# Reshaping a minibinder against the protease Prp

Our target is Prp, a ribosomal processing cysteine protease from Clostridium: MTNVLFKKKGGNIISFTANGHTGFGEEGQDILCSAVSAMSYTILNGIIEVLKIDLVQNIDFFIHDESGYLSINLESRSEEDIEKSQVLLRTLLVGFDSMKNYEDYIKVSIEEV

Our starting design is a 78-residue minibinder: NEADAAALGYSPEEVFQLRQRIILLIHEVFPGKPLSPEVRERLANASVSELLRMIEVLERRRAGEASEEDEEELRIFQ

Predicted complex (target, then binder):
Amino acid sequence: MTNVLFKKKGGNIISFTANGHTGFGEEGQDILCSAVSAMSYTILNGIIEVLKIDLVQNIDFFIHDESGYLSINLESRSEEDIEKSQVLLRTLLVGFDSMKNYEDYIKVSIEEV
Amino acid sequence: NEADAAALGYSPEEVFQLRQRIILLIHEVFPGKPLSPEVRERLANASVSELLRMIEVLERRRAGEASEEDEEELRIFQ
């Protein structure tokens, strides 16, 4: 199962974490795990390369493929950077909400901080 | 480093979470500005022992209990 957590503060998404493997299929053939990875990397790269926000590895984001862990955390960034990222982060949430039919493999949570 | 983290029983994910806890503490103790590149680099390269020390010092400062040595260690965050 993959646990997906979005943290919100004052109406803004400030962090996203995907943790664990879906277990939907065998390694290398798990189309659900591939979808989670593709959405997550697309949004991370969109923040960096499209929005030109210089996220720092190990501070603003972290990836550990062996555990199926990917996190984006914007708490070190300015309010401007956080606000610019919202279209991408809300799009990511919409993407995961569309996968609610796979609730045995993906759990999506939102936490207000 | 990774060897230091493993020796103290911290996974790579937990080390990342320690850095996030420090960032939150810094904003709580010294509100009003984003972290400097120097602080970000320091956090990215710090050992787990150094991260735990930073947490202790920041928590003492938040409680109004920082020593003179603690205040010297905190200058990088100001």

Let's begin with the site. The target's strands present F61, F62, H64, Y69, S71 and N73, flanked by loops carrying N58 and I59, and E75 through R77. The binder lays its second helix across this surface, while its third helix reaches the loops. Every structure and binding effect we discuss is computed rather than measured. Each mutant is built on the best design so far, which we call the baseline.

## R40M/L43F

We start on the binder's third helix. R40 rests on target I59 and hydrogen-bonds to the S76 backbone, near the positive R77, while L43 grazes I59. This mutant is predicted to bind far less tightly than the baseline. No reliable pose emerges, and we cannot divide the blame between the mutations.

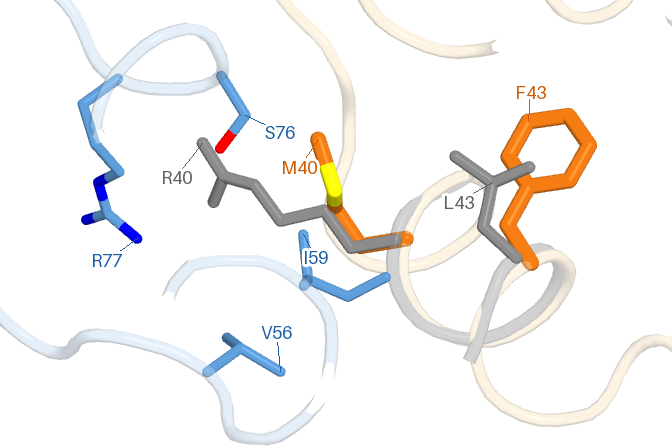
R40M/L43F laid onto the earlier pose, with old side chains gray, new ones orange, and target I59, S76 and R77 blue. In every panel, a dashed line is a polar contact in that particular model; the text follows the consensus of the predictions, so the two can differ.

## F16K

Binder F16, on the second helix, nestles among target N58, I59, F61, F62 and S71. Set lysine against it, and the predicted advantage goes heavily to the baseline. The mutant cannot be placed with confidence, perhaps because a charge is costly to bury among those rings.

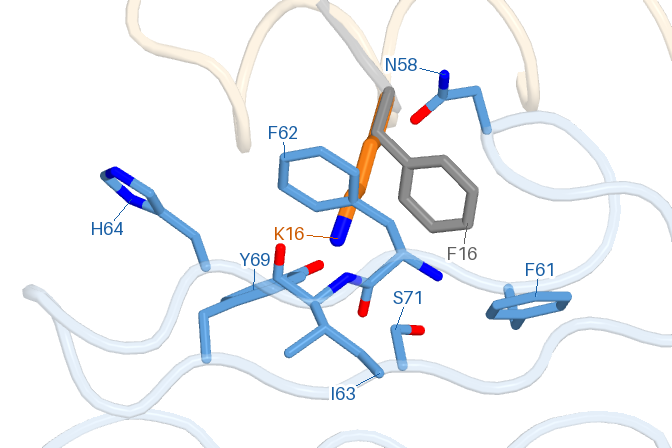
F16K overlaid on the earlier pose, with target F61, F62 and Y69.

## R19H

Binder R19 lies against target N58 and hydrogen-bonds to its backbone. If you put histidine here, predicted binding goes down. The pose is uncertain, so the contacts offer no explanation.

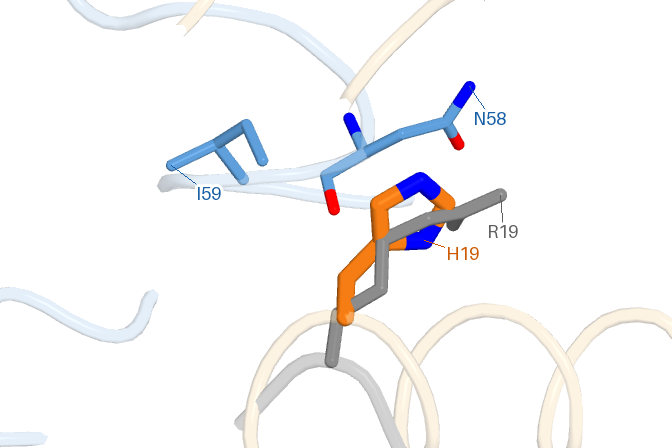
R19H beside target N58 and I59.

## L43I

Binder L43 only brushes target I59. With isoleucine, modelled binding is flat, and we keep the baseline. I43 settles against I59, but binder L35 loses contact with target S76, so the effects may cancel.

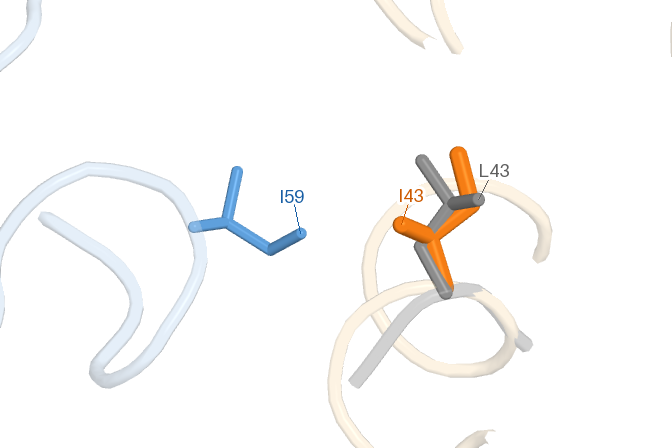
L43I beside target I59.

## E13P/Q17E

Binder E13 hydrogen-bonds to target H64 and S67 and touches Y69, which Q17 scarcely reaches. With both mutations, the interaction is predicted to be favoured, giving us a new baseline. P13 sits against target F62, H64 and Y69, and E17 hydrogen-bonds to Y69. Proline often suits the start of a helix and offers aromatic rings a nonpolar face, though either mutation could supply the gain.

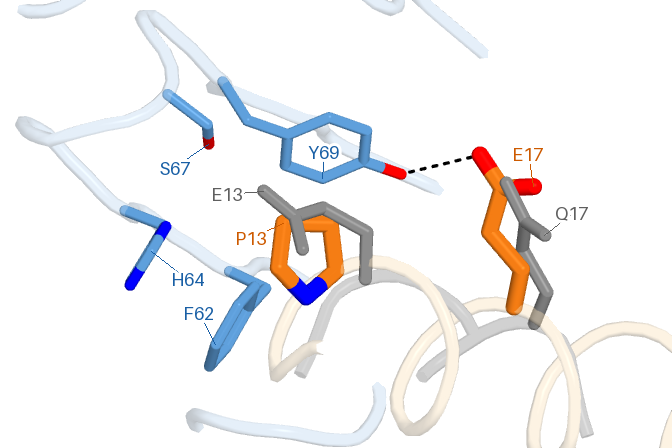
E13P/Q17E with target F62, H64, S67 and Y69.

## P13E/R40W

Binder P13 touches those three rings, while R40 contacts target I59 and hydrogen-bonds to S76. We expect this mutant to bind much less tightly than the baseline. It has no dependable pose. Lost proline packing and tryptophan's bulk are both plausible causes.

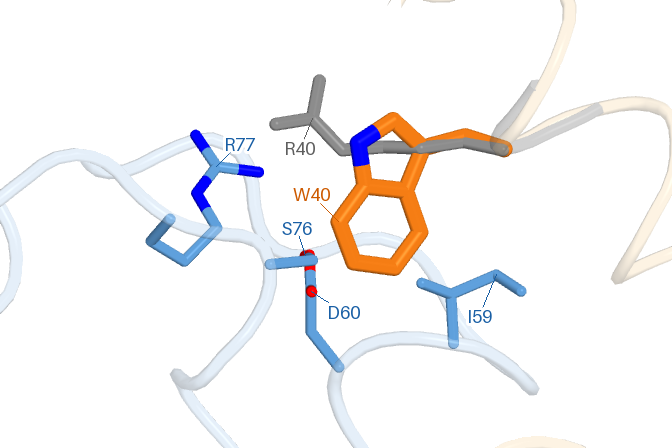
R40W overlaid on the earlier pose, with target I59, S76 and R77.

## F16E

Binder F16 now touches target Y69 along with its earlier partners. Glutamate versus the baseline gives a large computed advantage to the baseline. The placement is unreliable, but a carboxylate probably makes a poor substitute for a ring on this largely nonpolar patch.

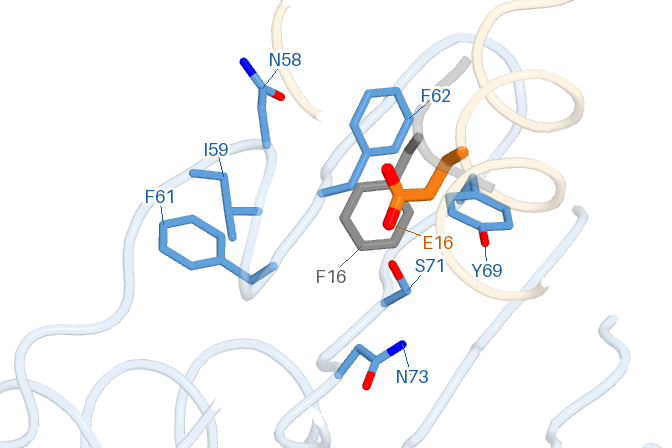
F16E with target I59, F61, F62 and Y69.

## F16R

If you replace that same ring, set among the target's aromatics, with arginine, predicted binding drops sharply. Again we get no trustworthy pose. Both charges fare badly, suggesting that the patch favors a hydrophobic partner.

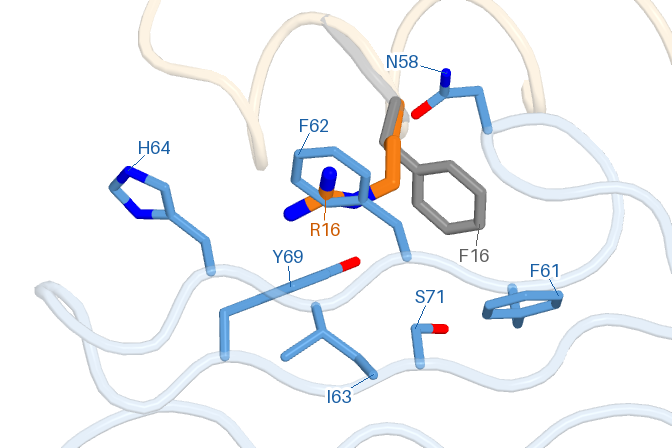
F16R overlaid on the earlier pose, with target F61, F62 and Y69.

## L24S/A44L

Binder L24 now skims target E75, and A44, on the third helix, touches I59. With this pair, modelled binding is up, and we carry both forward. S24 still hardly meets E75, but L44 covers target N58 and I59, and binder L43 closes onto I59. Fuller packing around that loop is a likely reason, although neither mutation is tested alone.

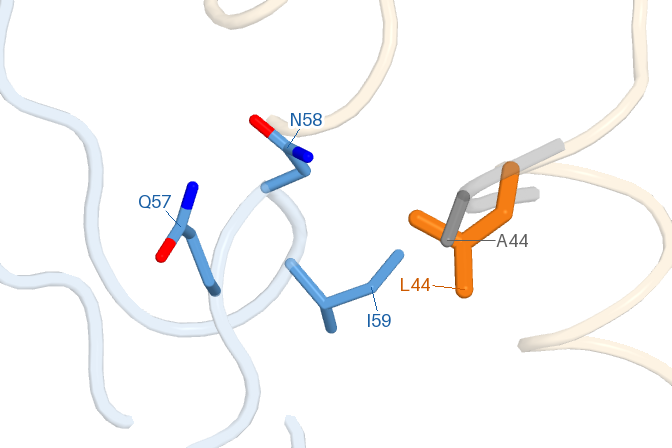
A44L with target Q57, N58 and I59.

## H27R

Binder H27, on the second helix, leans on target E75 and hydrogen-bonds to its backbone. With arginine, the predicted interaction is favoured, so the baseline moves. R27 keeps the bond, while binder S24 gains one to E75 and L35 pairs backbone to backbone with target S76. The benefit may come through these neighbours.

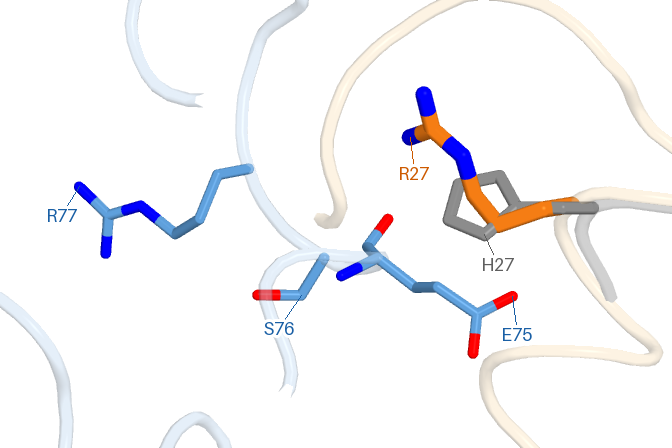
H27R with target E75, S76 and R77.

## F16E on the current baseline

Binder F16 still spans the target's N58 loop and aromatic patch. The glutamate mutant is predicted to bind far less tightly. This time we have a pose: E16 touches only target N58 and F62, binder P12 leaves F62, and E17 lets go of Y69. The ring apparently helps seat its neighbours too.

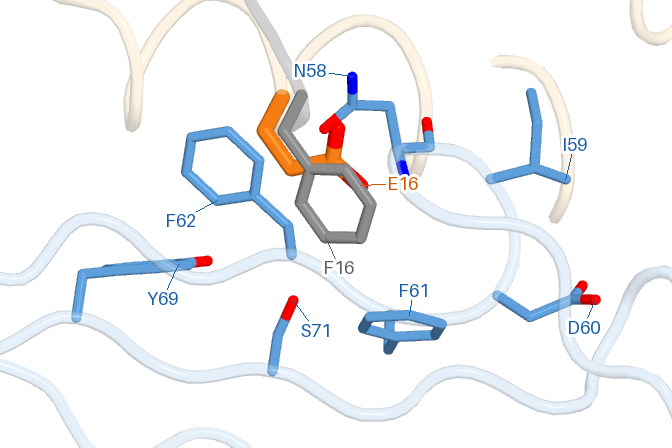
F16E with target N58, F61, F62 and Y69.

## P13S

Binder P13 meets target F62, H64 and Y69. Compare serine with it, and the computed advantage goes to the baseline. S13 keeps F62 and Y69 but loses H64, suggesting that proline's packing, or its rigidity, contributes in its own right.

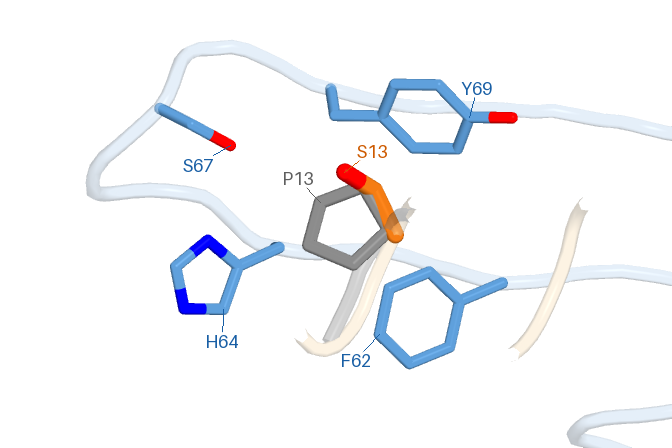
P13S with target F62, H64 and Y69.

## Q20M

Binder Q20 hydrogen-bonds to target N73 and the I59 backbone. If you make it methionine, predicted binding stays about level, and we keep glutamine. M20 rests on N73 without either bond. Perhaps those bonds only just repay the cost of stripping water from glutamine.

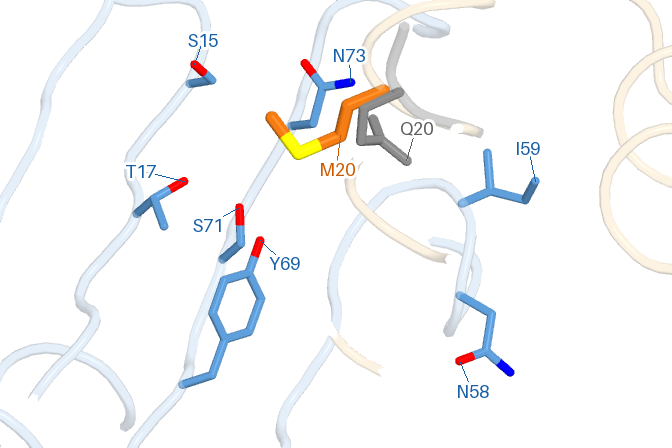
Q20M with target I59, S71 and N73.

## P12H/E17W

Binder P12 lies on target F62 and H64, and E17 hydrogen-bonds to Y69. With these mutations, modelled binding is far down. W17 still bonds to Y69, and binder R40 gains a bond to target S76, but H12 misses H64, and binder P13 and F16 both lose Y69. The larger side chains may disturb the fit around the rings.

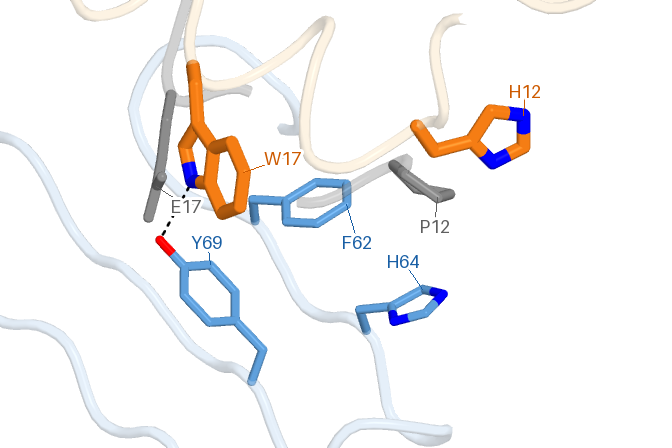
P12H/E17W with target F62, H64 and Y69.

## I23A/R40N

Binder I23 sits against target E75 and S76, and R40 against I59. In this mutant, the interaction is predicted to be strongly disfavoured. Both shorter side chains hardly reach the target. Despite new contacts elsewhere, binder R19 and Q20 lose their bonds to the target backbone, so the pair may unseat the helix.

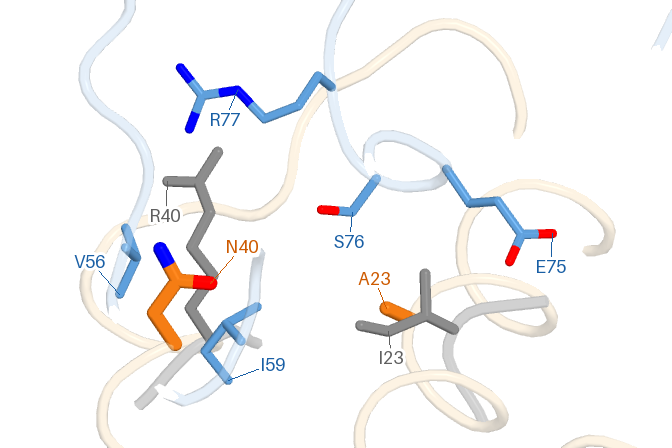
I23A/R40N with target V56, I59, E75 and S76.

## F16V

What about valine at binder F16, whose contacts run from target N58 to S71? The mutant is expected to bind much less tightly. V16 reaches only F62. Hydrophobicity alone seems insufficient, and the ring's size and shape probably matter.

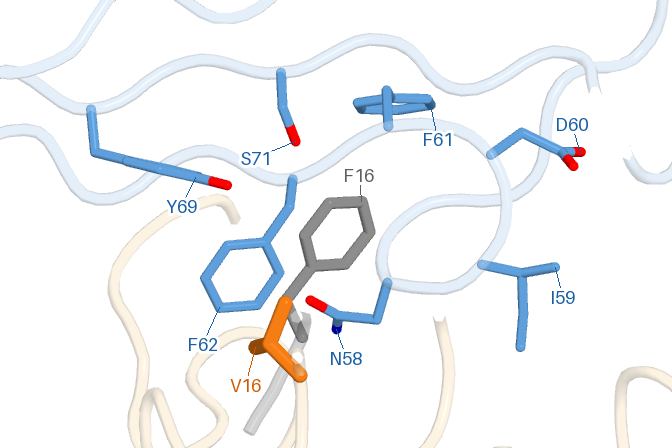
F16V with target I59, F61, F62 and Y69.

## R40K

In this baseline, binder R40 touches target I59, near R77, without bonding to S76. Lysine versus arginine gives the predicted advantage to the mutant, which we adopt. K40 keeps I59 and hydrogen-bonds to S76. The like charge of R77 remains close, so better geometry is a likelier reason than relief of repulsion.

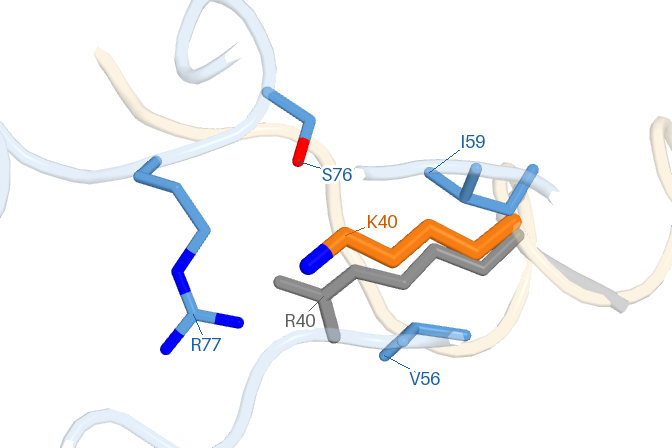
R40K with target I59, S76 and R77.

## R19H/S24Y

Binder R19 now just grazes target N58 and I59, while S24 hydrogen-bonds to E75. If you make both mutations, predicted binding falls. H19 bonds to the N58 backbone, but Y24 scarcely meets E75. Losing serine's bond may matter, though R19H also lowered predicted binding on its own earlier.

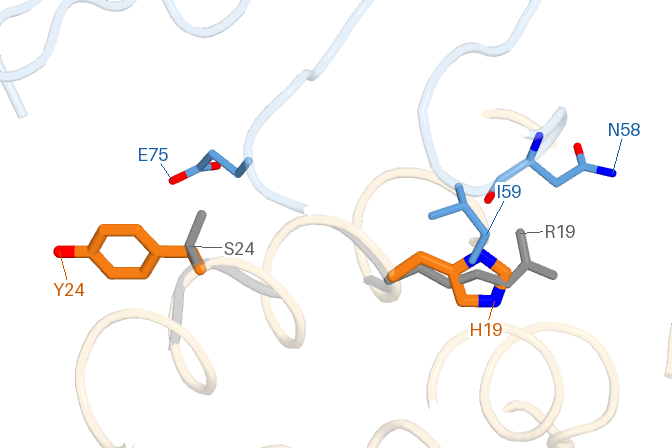
R19H/S24Y with target N58, I59 and E75.

## What Prp wants from a binder

Our best design carries E13P/Q17E/L24S/H27R/R40K/A44L. Its interface is confidently modelled, and it is predicted to bind far better than the start.

Here is its sequence: NEADAAALGYSPPEVFELRQRIISLIREVFPGKPLSPEVKERLLNASVSELLRMIEVLERRRAGEASEEDEEELRIFQ

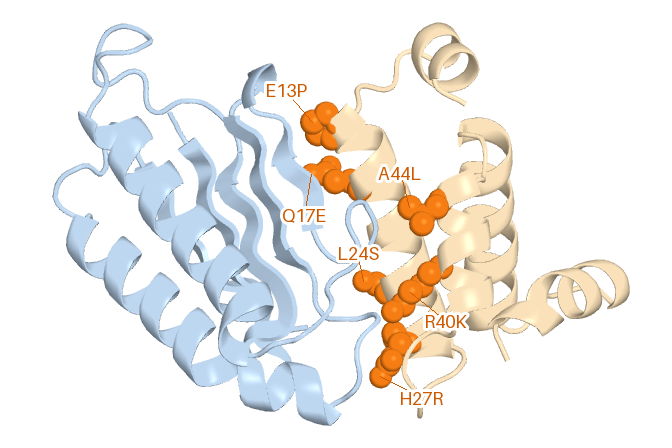
The final complex, with the target pale blue, the binder pale orange, and side chains that differ from the start as orange spheres.

So what do we take away? Above all, the predictions favor phenylalanine at binder position 16, against target F61, F62 and Y69. Around it, they favor prolines at 12 and 13 and a glutamate at 17 that bonds to Y69, although 12 and 17 are never changed alone.

At the target's I59 loop, they favor nonpolar packing, with leucine at binder 44 and leucine or isoleucine at 43. Along target E75 and S76, they favor hydrogen bonds from binder S24, R27, K40 and the L35 backbone, beside the packing of I23. The evidence for 23, 24 and 44 comes only from paired mutations. Position 20 accepts glutamine or methionine.

The predictions argue against a charged or small side chain at binder 16, serine at 13 and histidine at 19. Be wary, too, of giving up the long, positive side chain at 40: despite nearby target R77, every mutant that does so is predicted to bind far worse, though each also carries a second mutation.